User: What chemical problem does this site on a Chloroflexota TNase-like domain-containing protein pose for a nanobody?

Target: MSLFIISALLVSCNDSDLVDLNLKESLDFNQIYFVERVIDGDTIELKNGDIVRYLDIDTPETVHPSKPIECFGYQASEKNKTLVEGEQVGLQVHHTTPRDKYGRVLAYVYVYRSLGDSVLVNAELVQGGFARFNDYGNPGVLSGELEELEQKAQIESVGLWGKCN

Starting nanobody: QVQLVESGGGLVQPGGSLRLSCVDSRSIPNILEMNWYRQAPGKERELVAALLVFGRTMYADSVKGRFTISRDNAKNTVYLQMRDLKPEDTAVYYCNLKLAVRRGPDPWGQGTQVTVSS

Computed backbone of the complex, before any changes:
Amino acid sequence: MSLFIISALLVSCNDSDLVDLNLKESLDFNQIYFVERVIDGDTIELKNGDIVRYLDIDTPETVHPSKPIECFGYQASEKNKTLVEGEQVGLQVHHTTPRDKYGRVLAYVYVYRSLGDSVLVNAELVQGGFARFNDYGNPGVLSGELEELEQKAQIESVGLWGKCN
Amino acid sequence: QVQLVESGGGLVQPGGSLRLSCVDSRSIPNILEMNWYRQAPGKERELVAALLVFGRTMYADSVKGRFTISRDNAKNTVYLQMRDLKPEDTAVYYCNLKLAVRRGPDPWGQGTQVTVSS
Repeated sequence: MSLFIISALLVSCNDSDLVDLNLKESLDFNQIYFVERVIDGDTIELKNGDIVRYLDIDTPETVHPSKPIECFGYQASEKNKTLVEGEQVGLQVHHTTPRDKYGRVLAYVYVYRSLGDSVLVNAELVQGGFARFNDYGNPGVLSGELEELEQKAQIESVGLWGKCN
Repeated sequence: QVQLVESGGGLVQPGGSLRLSCVDSRSIPNILEMNWYRQAPGKERELVAALLVFGRTMYADSVKGRFTISRDNAKNTVYLQMRDLKPEDTAVYYCNLKLAVRRGPDPWGQGTQVTVSS
């Protein structure tokens, strides 16, 4: 599956050399990232400085100096904090477009806590009515599944679908 | 329809070893967890081992250090290597996939019997 044998071929004792080789390949599912802060309902900053924009979803806008707060925006931001703040996350970046034009990482975000307690954050937000499905014309591998979760949330009037008339 | 097929169960003496296999006939994408559960007679089904998409493994305390979960992606097969088996490990063992986005019930196998007795 992974061509990660490259790290075994290096004679270097330094972890930094191994990281550089892996950046030429597709996403390495064995890497864990630390969340520095939640920016809004669909965006986080990692301790490494990267900004992650959650793939295939769109949460209502929160506080912006020149724009009104969208309905359920604070709820989405708070839910995202509950899911990822202070956690270690795994990223599955978009298979052809790992970063957008602003340099943000486009990814599905996974949190693992304990035996049998794991979460795909993108799905939790859509399923709970905190986010809409939106692939922006550039679908990831789970876009169809996320759209189905949105349809179910709509039918059941969950979250924004019930509160934001 | 996804089908999971377990094999490798049987009768073994205490202290013995078995390796269970679970084959996914359809190469399911977007797996969140690959799990082994067991159910002893008269007891509820319990999760004993999990392999996460990041390669992390997690185990119930009762099997930690004795059981090892792994996967061969080329064969779409999940293994449970069981060592130092004890009579209390006697159960039907089931594999299960937890999908990252559920489109129906998560797939389960039909189970394979492991019996540990003298």

Model: The binder must cover exposed aromatic and aliphatic side chains while accommodating the polar and charged groups among them. The target offers Y110, Y112 and S118 on strands, L115 in a loop, and a helix bearing E145, E148, L149 and K152. Every structure and change in binding here is computed, not measured. Numbering is sequential along each chain, with no antibody scheme.

User: With the starting design as incumbent, how does K98Y in CDR3 fare?

Model: Predicted affinity decreases. The lysine grazes target G116 and S118, whereas the tyrosine candidate cannot be placed reliably. A rigid ring may be a poor substitute for a flexible amine here.

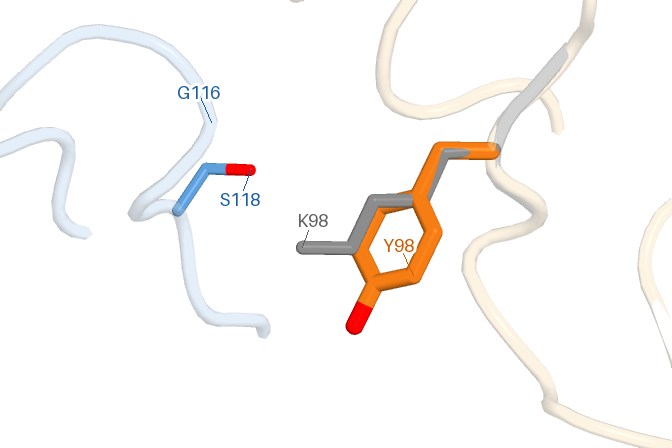
K98Y overlaid on the earlier pose near target G116 and S118, with the old side chain gray, the new orange and target residues blue. The close-ups each come from a single predicted structure, whose polar contacts are dashed; some don't hold up in repeat predictions, and the text doesn't count them.

User: And E33T in CDR1?

Model: Predicted binding is about level. Glutamate lies against target G116 and S118, hydrogen-bonding to the latter. Threonine only brushes Y112 and S118 in a shifted pose, so that bond seems dispensable.

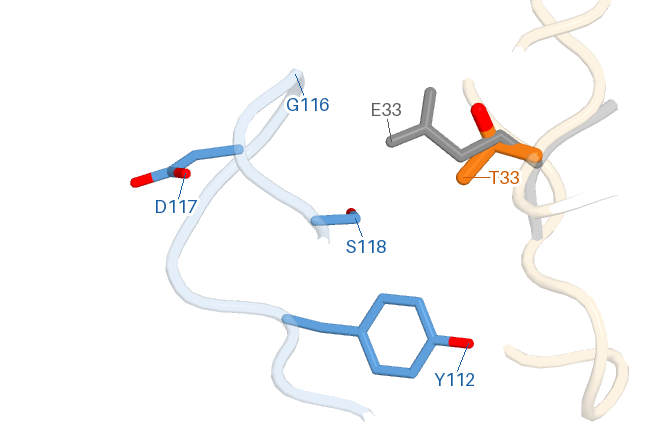
E33T with target Y112, G116 and S118.

User: What about V101I in CDR3?

Model: It scores alongside the incumbent. Isoleucine adds target L120, A123 and L146 to valine's partners, E145 and L149. But the binder moves, and losses such as its E33 bond to target S118 may offset the gains.

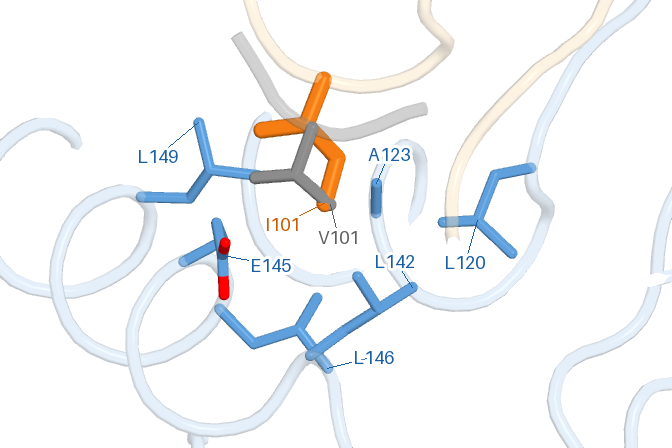
V101I with target L120, A123, E145, L146 and L149.

User: V53I, in CDR2?

Model: Predicted affinity hardly changes. Valine rests on target Y110 and Y112, with a backbone hydrogen bond to Y112. In a shifted pose, isoleucine trades Y110 and that bond for L27 and F29.

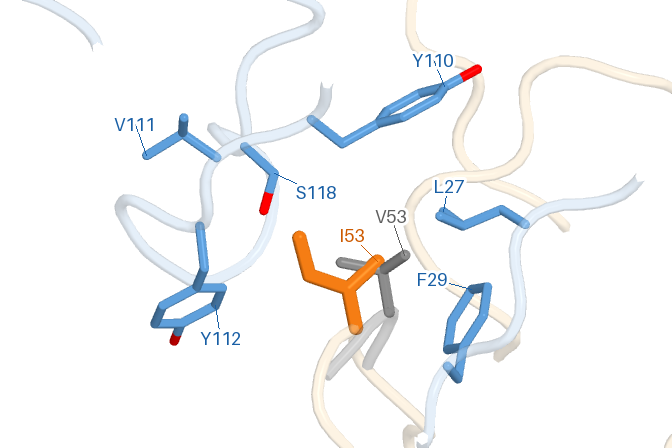
V53I, with the old binder overlaid on the new pose, near target L27, F29, Y110 and Y112.

User: What does Y59H in CDR2 do?

Model: Little, for predicted binding. Tyrosine skims target L115, while histidine finds no lasting partner as the binder resettles.

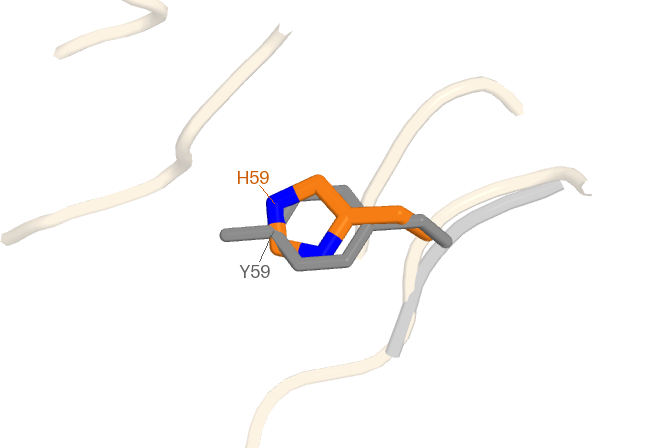
Y59H, with the old binder overlaid on the new pose and no target residue close enough to draw.

User: Back at position 53, how about V53T?

Model: Predicted affinity again holds steady, although threonine, valine's polar look-alike, only grazes target N30 and Y112. Valine's particular contacts appear replaceable, so the incumbent stays.

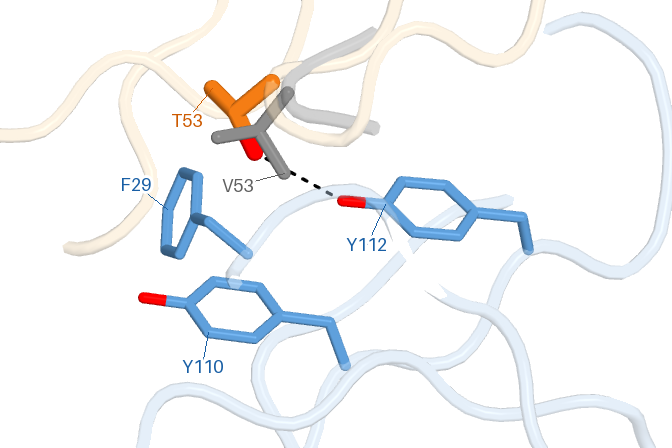
V53T with target F29, Y110 and Y112.

User: And L32V in CDR1?

Model: Predicted binding is weaker. Leucine nestles against target Y110 and S118, and with valine no dependable arrangement emerges. Leucine's reach and shape may be what fits there.

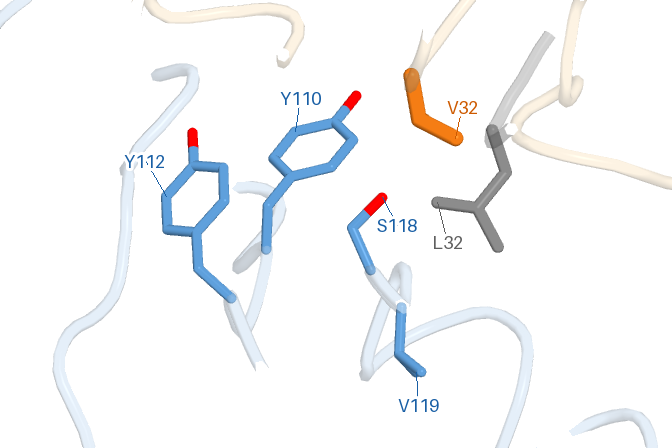
L32V with target Y110, Y112, S118 and V119.

User: How does M58I in CDR2 compare?

Model: It scores below the incumbent. Methionine lies along target S114 and L115, while the isoleucine candidate's placement is uncertain. A flexible, unbranched chain may follow this surface more easily.

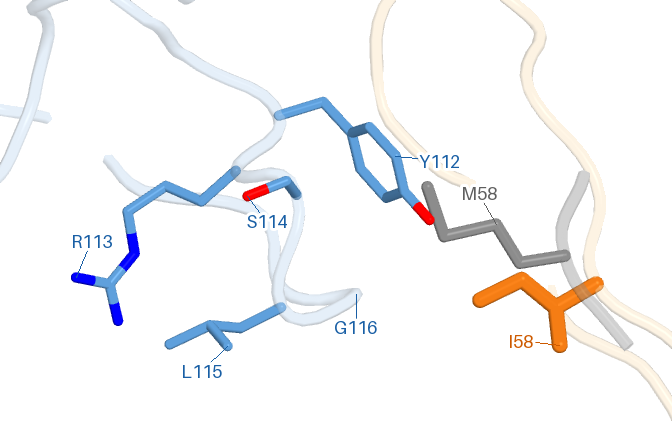
M58I with target Y112, S114 and L115.

User: What about R56Y, also in CDR2?

Model: Predicted affinity increases, making this the incumbent. Arginine only brushes target Q88 and Y112. Tyrosine sets its ring against target I32 and Y112 and hydrogen-bonds to Q88, plausibly serving both the greasy and polar parts of this patch.

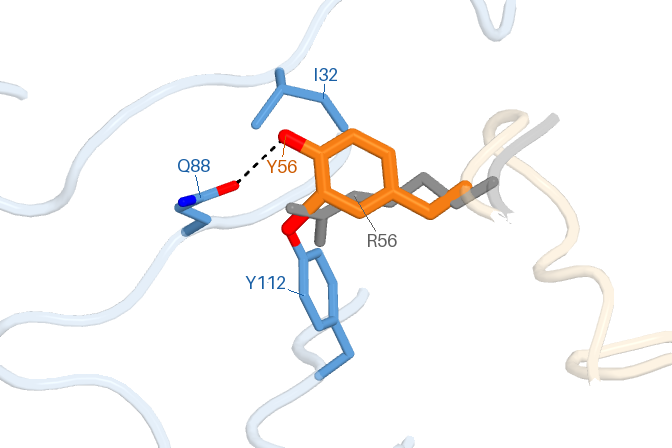
R56Y with target I32, Q88 and Y112.

User: With Y56 in place, what does A100I in CDR3 do?

Model: Predicted binding is essentially unchanged, so alanine stays. Isoleucine keeps alanine's contact with target L120 and adds L142 as the pose shifts. The extra bulk seems merely tolerated.

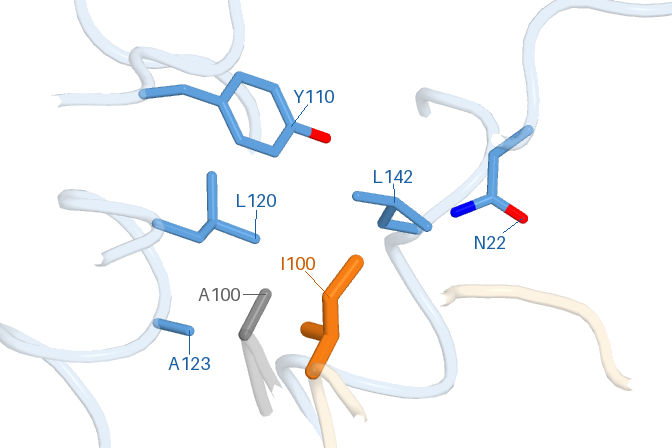
A100I with target L120 and L142.

User: And Y59G?

Model: This swap is expected to reduce affinity. Either residue only skims target L115, but binder F54 loses its contact with target Y112. Since histidine is tolerated, a side chain here may steady CDR2, which glycine could loosen.

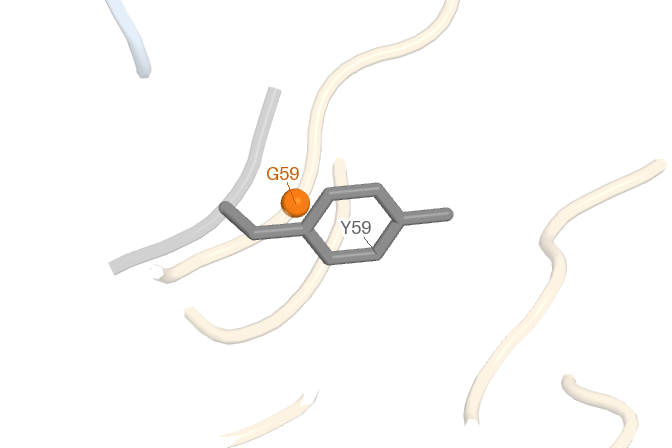
Y59G, with no target residue close enough to draw.

User: How does R103N in CDR3 fare?

Model: Predicted binding is stronger, and the swap is kept. Arginine forms salt bridges with target E145 and E148. Asparagine instead hydrogen-bonds to the E145 backbone, and binder V101 gains target L146. Exposed salt bridges often contribute little, and a shorter side chain may let the loop settle against the helix.

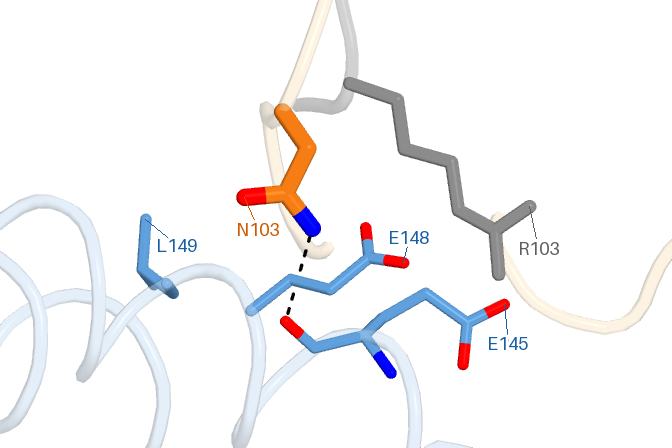
R103N with target E145, E148 and L149.

User: Next door, R102D?

Model: Predicted affinity decreases. Both residues only graze target L149, but binder V101 loses target L146, while binder F54 gains target Q92. Negative charge near the helix's glutamates may be unwelcome, though the contacts do not establish that.

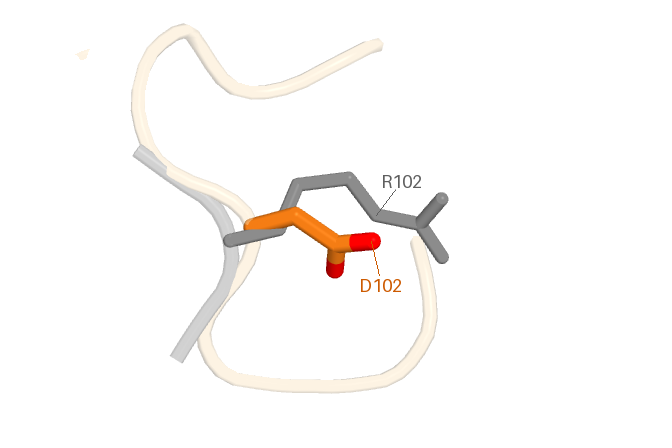
R102D, with no target residue close enough to draw.

User: And G104S, in the same loop?

Model: It scores above the incumbent and replaces it. Glycine has no stable contact, and serine just brushes target K152. Binder N103, however, now lies against target E148 and L149, and its backbone hydrogen-bonds to K152. Serine may help by restricting the loop's shape.

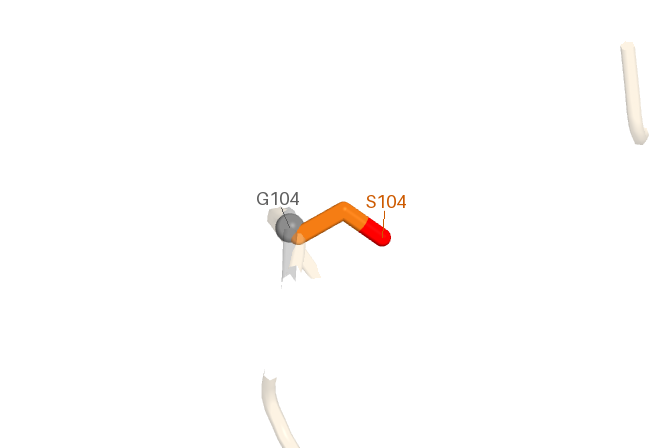
G104S, with no target residue close enough to draw.

User: What does K98Q do to this incumbent?

Model: Predicted affinity falls sharply. Lysine now hydrogen-bonds to the backbone of target S118, whereas glutamine hardly reaches that residue and the pose moves. Together with K98Y, this suggests that lysine's long reach and charged tip matter.

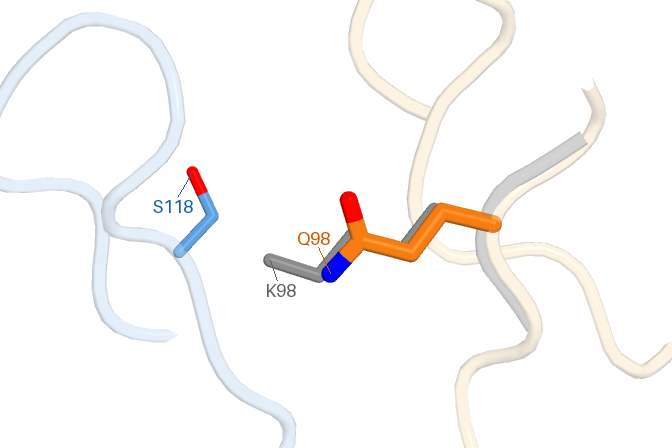
K98Q, with the old binder overlaid on the new pose, near target S118.

User: How about L32F?

Model: Predicted binding is much weaker. Phenylalanine keeps leucine's target partners, now Y110, S118 and V119, and adds Y112. Yet binder A100, V101 and N103 lose their links to target L120, L146 and the E145 backbone, respectively. The ring may wedge CDR3 away.

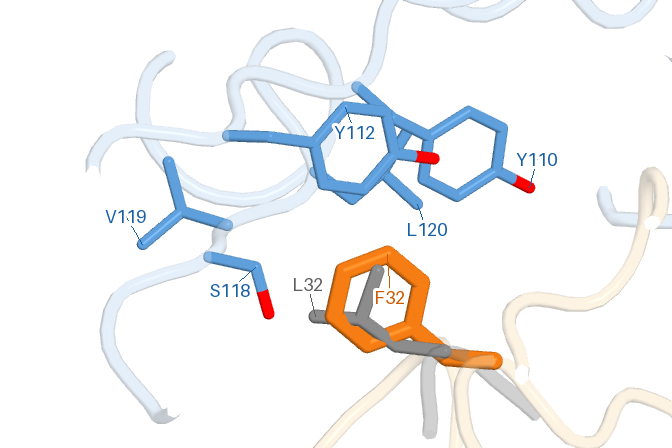
L32F with target Y110, Y112, S118 and V119.

User: And L32Y?

Model: It scores far below the incumbent. Tyrosine holds none of leucine's contacts, and the binder shifts. CDR1 finds other partners, but the bonds from binder K98 and N103 to the target backbone disappear. With valine also faring worse, this spot seems selective for leucine's size and shape.

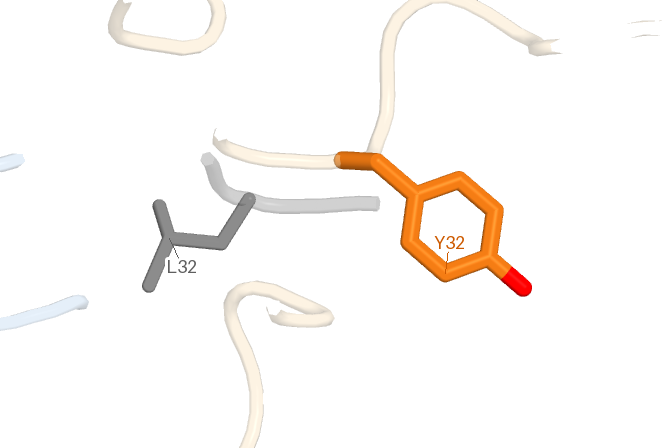
L32Y, with the old binder overlaid on the new pose and no target residue close enough to draw.

User: Which design comes out best overall?

Model: R56Y+R103N+G104S, with far stronger predicted binding than the start and a confidently modelled interface.

Final nanobody: QVQLVESGGGLVQPGGSLRLSCVDSRSIPNILEMNWYRQAPGKERELVAALLVFGYTMYADSVKGRFTISRDNAKNTVYLQMRDLKPEDTAVYYCNLKLAVRNSPDPWGQGTQVTVSS

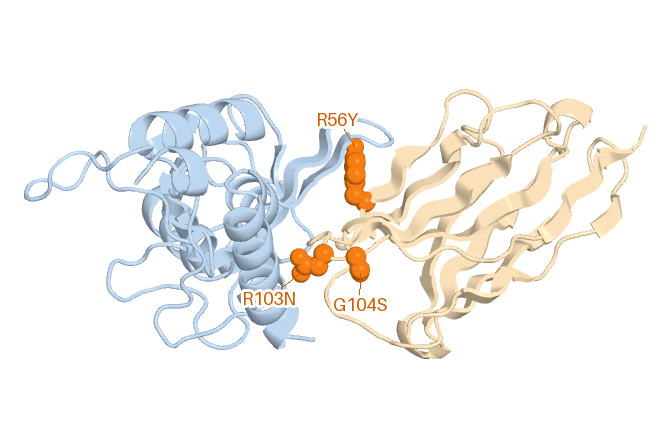
The final complex, target pale blue and binder pale orange, with the side chains changed from the start as orange spheres.

User: So what does this target want from a binder?

Model: The predictions favor a hydrophobic cover over the target's strands: binder L32 against Y110, S118 and V119, binder F54 across F29, Y110 and Y112, and flexible binder M58 along Y112, S114 and L115. Binder L47 and L52 add to it, though they and F54 are never varied. Tyrosine is favored at binder position 56, although its contacts are not among the final model's main ones.

In CDR3, they favor lysine at 98 to reach the target's S118 backbone, aliphatic residues at 100 and 101 against target L120, L146 and L149, and a short, neutral hydrogen-bonder, N103, followed by S104 along the helix.

Binder positions 33, 53, 100 and 101 tolerate the swaps tried, without predicted gain. The predictions argue against shrinking L32 or making it aromatic, replacing K98, and placing isoleucine at 58, glycine at 59 or aspartate at 102.